Antibody mutations against a DUF1877 family protein

The target is a DUF1877 family protein from Actinomycetes, possibly a single domain of it. The site is made mostly of loops, with some strand and helix residues, and mixes nonpolar side chains with acidic ones.

Target sequence: MGIYYDYFSAPDDQAAASAFAEGPDDAGFDTVCVKTIDPAVLLGQAVGLLICEPVSRVTGHPRFVHLVTSSEAESTWIVTLPDEVRDAMADAPCERLAEISIPWSQAEEFYGCADPGDLADFLNELAALARRARSHDHGLYCHMVL

Starting antibody Fv: VH: QVQLQESGPGLVKPSETLSLTCTVSGFSLSEHHWHWVRQAPGKGLEWLGVISDLAKTYYNTPFTSRLTISVDTSKNQFSLKLSSVTAADTAVYYCARDDGRVLDHWGQGTLVTVSS VL: EIVLTQSPDFQSVTPKEKVTITCRASQSVFYLLHWYQQKPDQSPKLLIKHARVLASGIPSRFSGSGSGTDFTLTINSLEAEDAATYYCQQSFQGLRTFGQGTKLEIK

Structure prediction before any mutation:
């Protein structure tokens, strides 16, 4: 049994927070689910590759993985992604996402378990979500039960 | 129920190689990541390294030249070798299971003393 | 390397009191901060995962809070068996680090 990460779009932090109890897919938000790609460690690395910046600059953004729930439920987190990340993903061509998936799969935090093709498939789904989010002036978020 | 048990010599001479084995029961090694952590007497916890379920390793920086972690999936065991030991390597050595980036199960620890 | 600094290093405490231990990270670790309890002559035991999620079997008098760089472990009504050393640990980087530990003793 693994942790699921639900990447989704919402109009603002209050709307995103409303997905807390049911999860964003069941609450009717536009959602991409993945088992192994957490927003802080693994997605941050992919973004750094995409925009050609050190991971520390990506993770230093005040909206990077910013917690929007202050829940009494101890296991559930909803976090933000910066609009700059949404926009970089939305603008990324599929060949660029395939290109960065190769060095991304080599990150030590995957411990040799990641397939670049599977990573590229996820990035393309996330990029499609980002394009839809931007067209509605929505932000990107991640819901996780830890 | 997951159980981890460290085994190996309790006394190692300086300049020799410290060698420990962790035997895992209740789970296959190939489903998790596996860590070594040590604690010198009266001191805090020090992370040594990890081996993945595909046998990829990552070591704490001061140990990269001396530490080898390996896995034997047929025996459901993983092992630690630390070369060129000194008295500073005297510690209790723990093996631990990583699940979801958290060390959720620990062995009972084994004291290794480095002494002539 | 991410340095975790705990406070206090040591505290002598009375049963039934509320105890607060802090952990400060040298850079954000987001939600990837965990707490372990180590009783005398025992191995460490997972207490709190991901800043605030109680591990299985841990009494509800324990709680965790925080995100980013500042984290707190709280024991809401101390029991005698809670005399132990408590360590925070980050898993944001592959290079894991522990705090220096906080020792609680019963008066």
């Amino acid at each position: 049994m693994g942790i699921y990460y639900d990447y989704f779009s919402a109009p603002d932090d209050q709307a995103a927070a409303s997905a807390f109890a049911e999860g964003p897919d069941d609450a009717g938000f536009d959602t991409v689910c993945v088992k192994t790609i957490d927003p802080a460690v693994l997605l941050g690395q992919a973004v750094g590759l995409l925009i050609c910046e050190p991971v520390s600059r990506v993770t230093g953004h005040p909206r990077f993985v910013h917690l929007v729930t202050s829940s009494e439920a101890e296991s559930t987190w909803i976090v933000t992604l910066p609009d700059e990340v949404r926009d970089a993903m939305a603008d990324a061509p599929c060949e660029r996402l395939a290109e960065i998936s190769i060095p991304w799969s080599q990150a030590e935090e995957f411990y040799g378990c990641a397939d670049p093709g599977d990573l590229a498939d996820f990035l393309n789904e996330l990029a499609a979500l980002a394009r839809r989010a931007r067209s509605h002036d929505h932000g990107l978020y991640c819901h996780m039960v830890l | 129920q997951v159980q981890l048990q460290e085994s190996g010599p309790g006394l190692v001479k300086p300049s020799e190689t410290l060698s420990l084995t962790c035997t895992v029961s209740g789970f296959s090694l190939s489903e998790h990541h596996w860590h070594w952590v040590r604690q010198a007497p009266g001191k805090g916890l020090e992370w040594l390294g990890v081996i993945s379920d595909l046998a990829k390793t990552y070591y704490n920086t001061p140990f990269t030249s001396r530490l080898t972690i390996s896995v034997d999936t047929s025996k459901n065991q993983f092992s630690l070798k630390l070369s060129s030991v000194t008295a500073a390597d005297t510690a209790v050595y723990y093996c631990a299971r990583d699940d979801g980036r958290v060390l959720d199960h620990w062995g009972q620890g084994t004291l290794v003393t480095v002494s002539s | 390397e991410i340095v975790l600094t705990q406070s206090p290093d040591f505290q002598s405490v009375t049963p039934k009191e509320k105890v607060t231990i802090t952990c400060r990270a040298s850079q954000s670790v987001f939600y990837l901060l965990h707490w372990y309890q180590q009783k005398p002559d025992q191995s460490p035991k997972l207490l709190i995962k991901h800043a605030r999620v109680l591990a299985s079997g841990i009494p509800s008098r324990f709680s965790g809070s925080g995100s980013g760089t500042d984290f707190t472990l709280t024991i809401n009504s101390l029991e005698a068996e809670d005399a132990a050393t408590y360590y925070c640990q980050q898993s944001f980087q592959g290079l894991r680090t522990f705090g220096q530990g906080t020792k609680l003793e019963i008066k």

The prefixes H: and L: mark the antibody's heavy and light chains, and unprefixed residues belong to the target. Numbering is sequential along each chain. All structures and outcomes are computed, so statements about binding describe the quality of a modelled interface, untested by experiment.

At the start, heavy-chain loops gather around Y111, while light-chain loops cover A40, V41, V65, W77 and L146. Each round mutates the parent sequence, meaning the best design so far, and is compared with it.

Round 1. What does H:R101I, in CDR-H3, do?

Prediction: Computed binding goes down sharply. The arginine forms a salt bridge with D38 and rests against V41. Isoleucine cannot pair with an acid, a likely cause, although the variant cannot be placed reliably enough to read its contacts. The parent sequence stays.

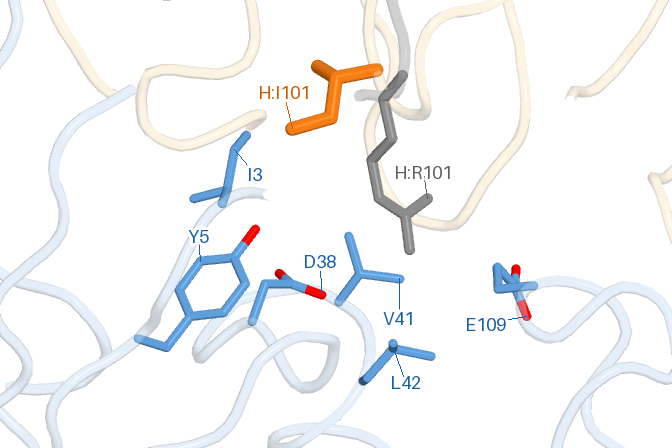
H:R101I is laid onto the parent pose near D38, V41 and E109, with the old side chain gray, the new one orange and target residues blue. Only one of the repeated predictions is pictured each time, with dashes for its possible hydrogen bonds; the text follows the consensus of the predictions, so the two can differ.

Round 2. How do H:S52G and H:K56R in CDR-H2 fare together with L:Y31K in CDR-L1?

Prediction: The set is strongly disfavored by the calculation and is dropped. In the parent, H:S52 hydrogen-bonds to the Y111 backbone and H:K56 lies against Y111. L:Y31 hydrogen-bonds to D38 and contacts A40, V65, W77, M144 and L146. Lysine probably suits that largely nonpolar patch poorly, but the variant has no dependable pose, and any of the mutations could contribute.

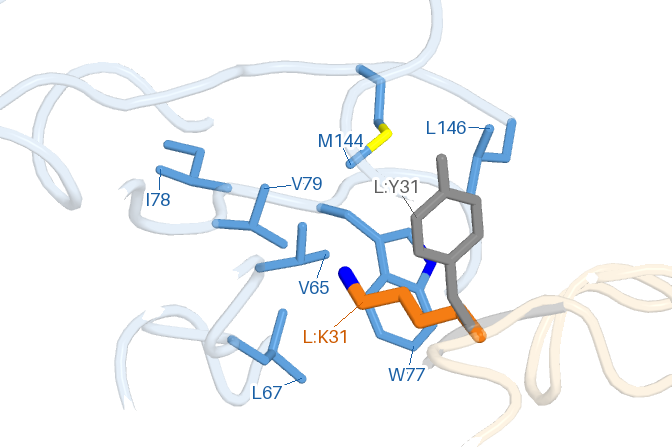
L:Y31K is overlaid on the parent pose among V65, W77, M144 and L146.

Round 3. What follows from H:L54G in CDR-H2?

Prediction: Predicted binding is essentially unchanged. The leucine lies against C113, whereas glycine makes no lasting contact, and H:K56 now reaches G112. The leucine contact therefore seems dispensable. The parent sequence is retained.

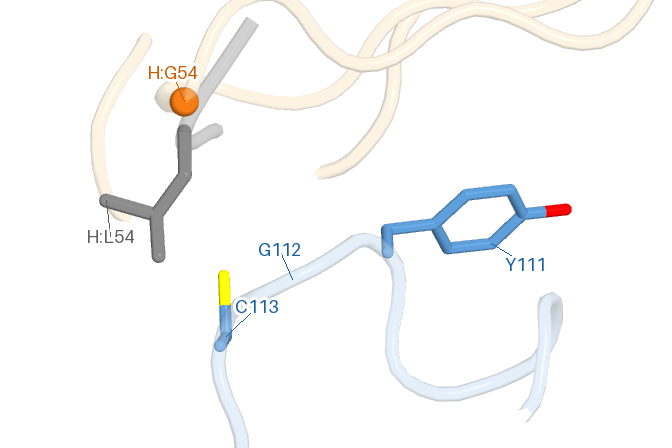
H:L54G is shown beside Y111, G112 and C113.

Round 4. What if H:L54G is joined by L:F92A and L:G94A in CDR-L3?

Prediction: Predicted binding is improved, and all three mutations are carried forward. L:G94 only grazes E109 and Y111, but alanine sits against both and E108, and its backbone hydrogen-bonds to E109. L:A92 gives up the ring's packing on A40 and V41, H:G54 merely brushes C113, and L:Y31 loses its bond to D38. The added methyl at L:94 plausibly fills a gap, though it is not tested alone.

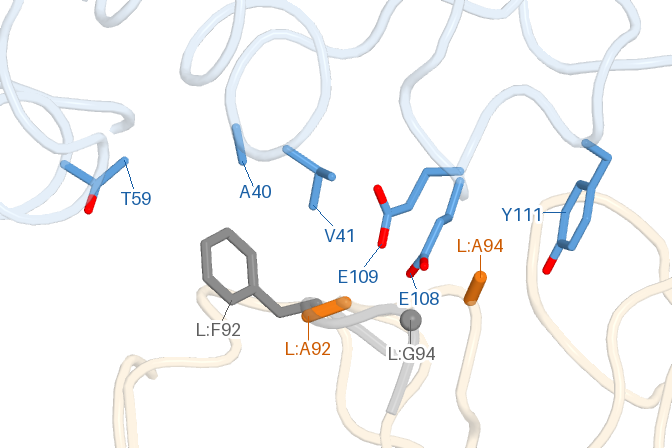
L:G94A and L:F92A appear with A40, V41, E108, E109 and Y111.

Round 5. Does L:L54E, in CDR-L2, make a difference?

Prediction: Computed binding stays about level. The leucine only skims A73, and glutamate has no persistent partner, suggesting a peripheral position that tolerates charge. The mutation is not kept.

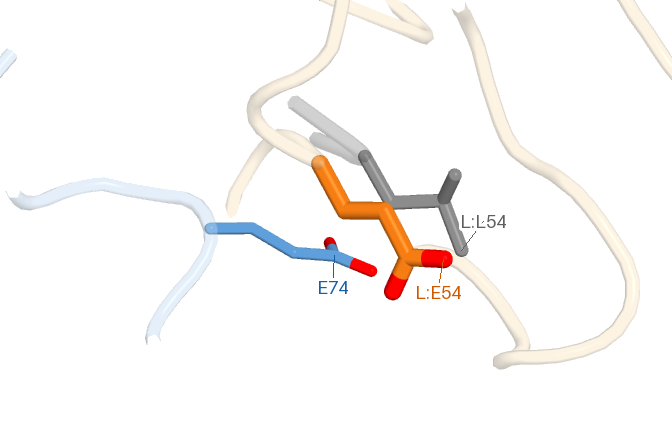
L:L54E is drawn near E74.

Round 6. What comes of pairing L:Y31I with L:A92E?

Prediction: Predicted binding is greatly reduced, so the parent sequence stands. Isoleucine removes the ring that covers V65, W77, M144 and L146, while glutamate puts a negative charge near V41 and E109. Either could be costly, and the variant's placement is too uncertain to say more.

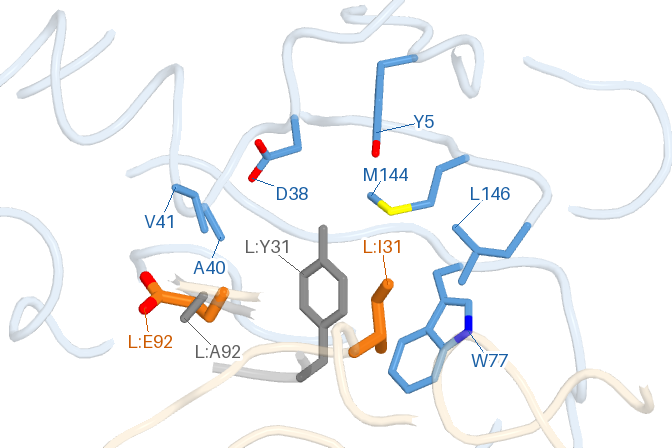
L:Y31I and L:A92E are shown with A40, V41, W77, M144 and L146.

Round 7. How does L:A92K fare alone?

Prediction: Computed binding goes down, and alanine stays. Like alanine, lysine only brushes V41 and E109, forming no salt bridge, while L:F30 shifts from V41 to V65. An unpaired charge beside nonpolar V41 may be the cost.

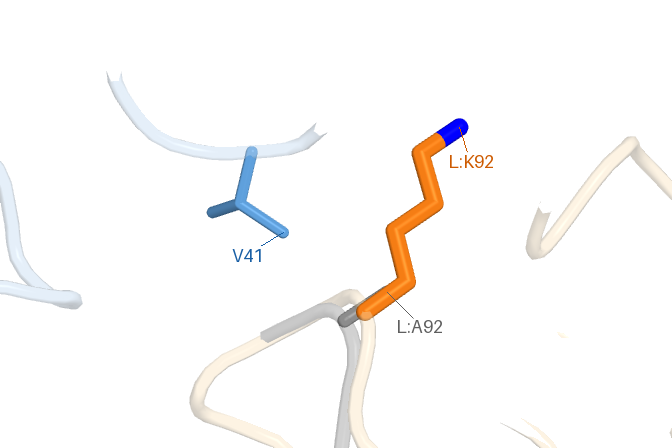
L:A92K is shown next to V41.

Round 8. What is the effect of the framework mutation L:K49W?

Prediction: It is heavily disfavored by the calculation and is discarded. The lysine scarcely reaches L146, whereas tryptophan presses against I3 and L146, and L:A94 gains a backbone hydrogen bond to Y111. However, L:Y31 loses L146. The bulky ring may disturb existing packing, so new contacts need not mean a better interface.

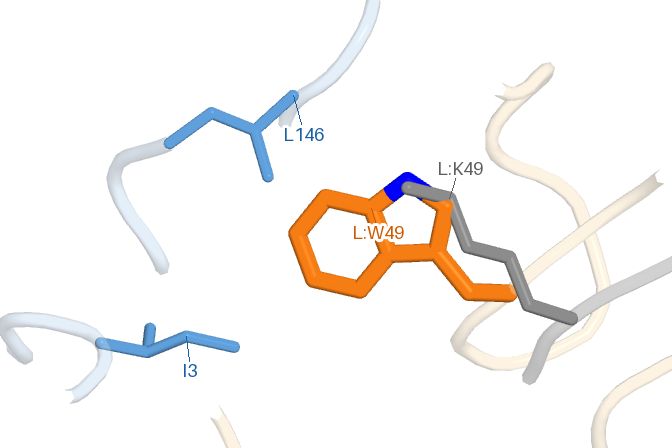
L:K49W appears with I3 and L146.

Round 9. What happens with L:R52N and L:V53N in CDR-L2?

Prediction: Computed binding goes down steeply, and neither is kept. The arginine lies against W77, but asparagine only grazes S71, E72 and W77. L:N53 retains valine's contact with S75. Arginine's long, cationic side chain suits an aromatic ring, so losing it may matter, though the mutations are not separated.

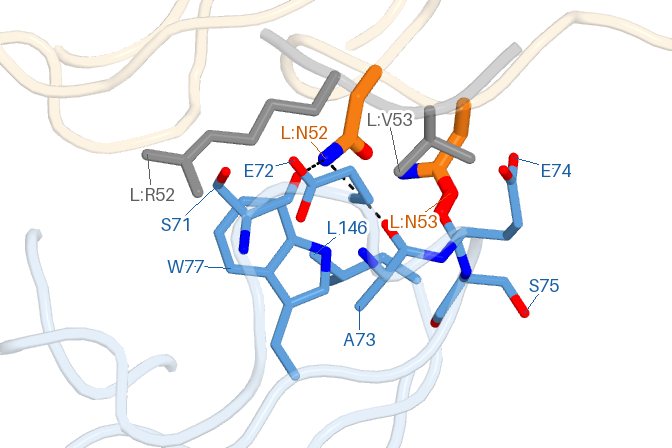
L:R52N and L:V53N are drawn with S71, E72, S75 and W77.

Round 10. How does H:S52Y perform alongside L:Q93I in CDR-L3?

Prediction: Predicted binding is much reduced, leaving the parent sequence in place. Here H:S52 lightly touches Y111 and C113, and L:Q93 skims E109. Tyrosine may be too large for the serine's space, but there is no trustworthy pose to check, and L:Q93I may share responsibility.

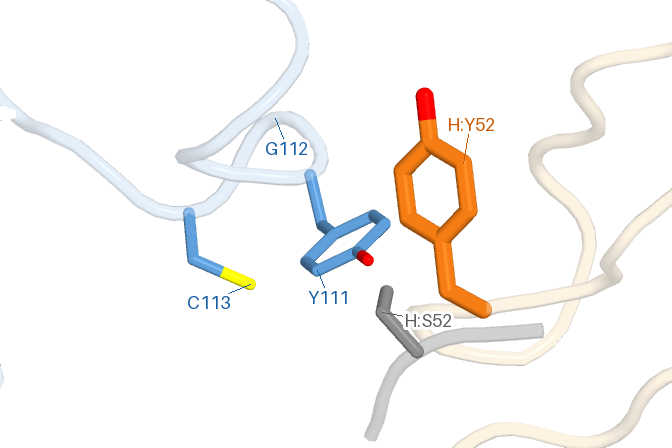
H:S52Y is shown by Y111, G112 and C113.

Round 11. What results from H:H32D and H:H33F in CDR-H1, plus L:A92D?

Prediction: The calculation strongly disfavors the combination, which is dropped. H:D32 loses the histidine's contact with M1, while H:F33 remains against Y111. L:D92, like alanine, only brushes V41 and E109. Lost packing and an acid close to E109 are both possible causes.

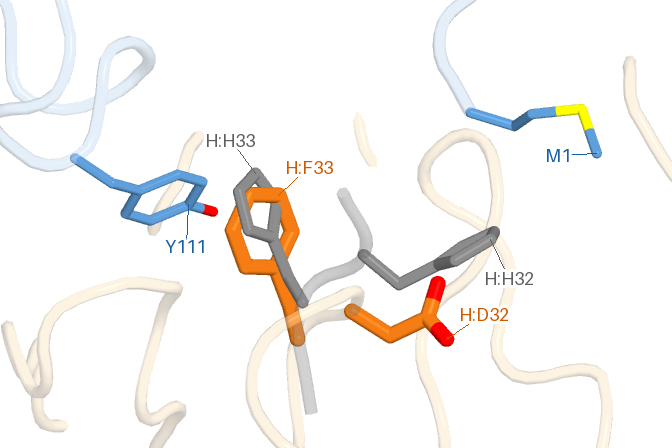
H:H33F and H:H32D appear with M1 and Y111.

Round 12. What about H:D53Y in CDR-H2 together with L:A92F?

Prediction: Computed binding goes up, and this becomes the parent sequence. The restored phenylalanine covers A40 and V41, a good nonpolar match. H:D53 grazes C113, while the tyrosine has no stable contact. Elsewhere, H:E31 gains a backbone hydrogen bond with M1, and H:R101 trades its D38 salt bridge for a bond to the T36 backbone. Neither mutation can be credited alone.

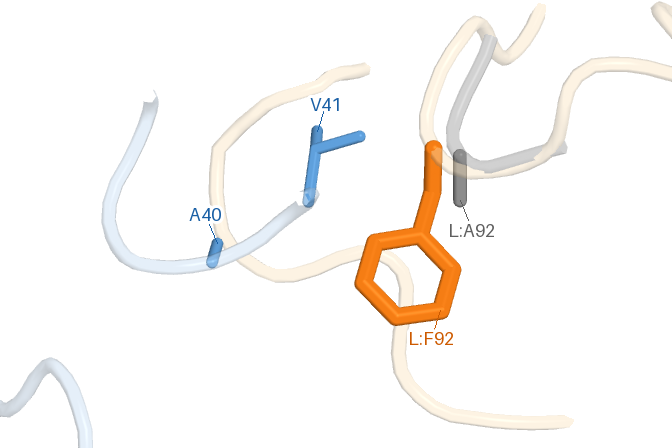
L:A92F is shown with A40 and V41.

Round 13. How do H:K56E and the CDR-L3 mutation L:R96Y fare?

Prediction: Predicted binding is reduced, and both are left behind. The lysine rests on Y111 and G112, which glutamate hardly reaches. Either residue at L:96 only skims Y111. H:Y58 also loses its hydrogen bond to E108. A shorter, negative side chain may be ill suited to this acidic region, though L:R96Y could also contribute.

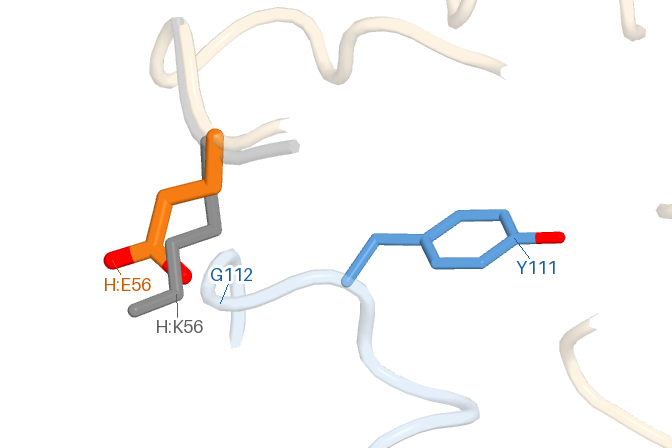
H:K56E is drawn beside Y111 and G112.

Round 14. What does H:D99L in CDR-H3 do in combination with L:R52S and L:F92Y?

Prediction: The set is disfavored by the calculation and is not adopted. In this parent, L:R52 hydrogen-bonds to the S71 and T76 backbones and contacts E72 and W77, whereas serine keeps only E72. L:Y92 still covers A40 and V41, and H:L99 loses a faint touch on M1. Shortening the arginine is the most visible loss, but is not isolated as the cause.

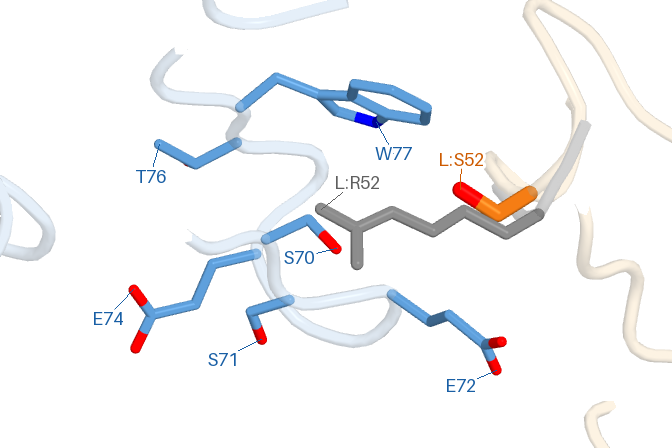
L:R52S appears with S71, E72, T76 and W77.

Round 15. What is the outcome of H:H32M?

Prediction: Predicted binding is about the same, and histidine stays. Both side chains lie against M1. H:D99 gains a hydrogen bond to the G2 backbone as H:E31 loses its bond to M1, possibly an even trade.

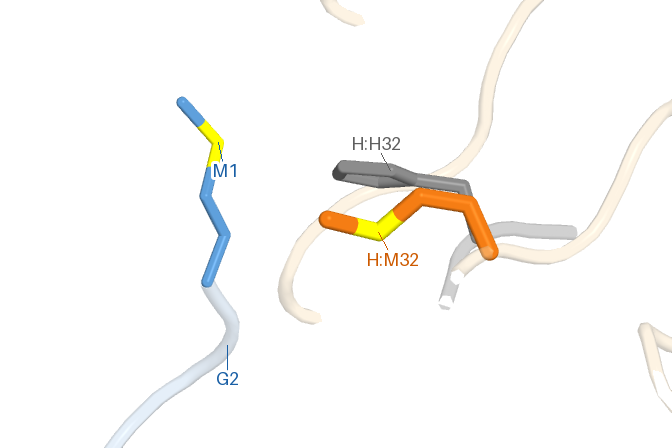
H:H32M is shown near M1 and G2.

Round 16. How does H:V50I, in CDR-H2, fare?

Prediction: It is favored by the calculation and is kept. Both residues contact Y111, and isoleucine's extra carbon probably fits the ring more snugly. H:Y53 also settles against M1, while H:E31 loses its backbone bond there.

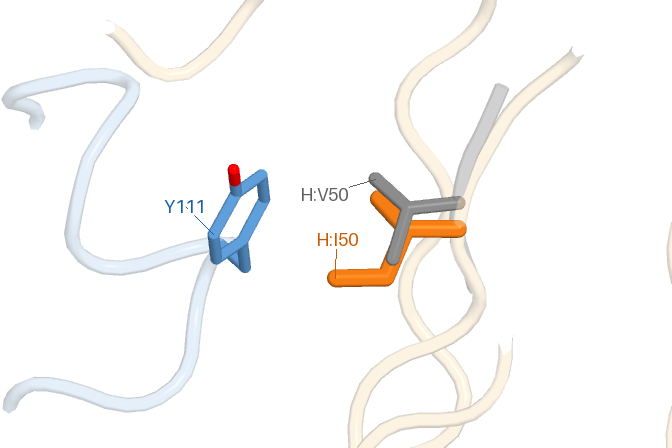
H:V50I is drawn with Y111.

The best design is that of round 16, with predicted binding greatly improved over the start. It carries H:V50I, H:D53Y, H:L54G and L:G94A, with L:F92 back as it began.

Final sequence: VH: QVQLQESGPGLVKPSETLSLTCTVSGFSLSEHHWHWVRQAPGKGLEWLGIISYGAKTYYNTPFTSRLTISVDTSKNQFSLKLSSVTAADTAVYYCARDDGRVLDHWGQGTLVTVSS VL: EIVLTQSPDFQSVTPKEKVTITCRASQSVFYLLHWYQQKPDQSPKLLIKHARVLASGIPSRFSGSGSGTDFTLTINSLEAEDAATYYCQQSFQALRTFGQGTKLEIK

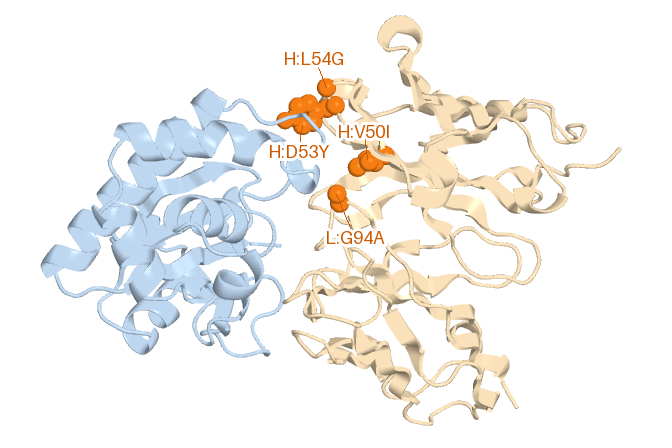
The final complex shows the target in pale blue and the binder in pale orange, with side chains that differ from the start as orange spheres.

Around Y111, the predictions favor modest nonpolar additions: isoleucine at H:50 and, less certainly, alanine at L:94. Polar partners complete this patch, with H:S52 and L:R96 hydrogen-bonding to Y111 and H:Y58 to E108, while H:K56 lies against G112. Arginine is strongly preferred to isoleucine at H:101, where it can reach D38 or the T36 backbone.

Across A40, V41, V65 and W77, the favored design uses aromatic rings at L:30, L:31 and L:92, with a long arginine at L:52. Evidence for the last three comes largely from combined mutations, and for L:30 from contacts alone. H:54 tolerates glycine, L:54 glutamate and H:32 methionine.

The predictions argue against tryptophan at L:49 and charge at L:92. More tentatively, they favor avoiding bulk at H:52, an acid at H:56, a shorter side chain at L:52 and loss of the ring at L:31.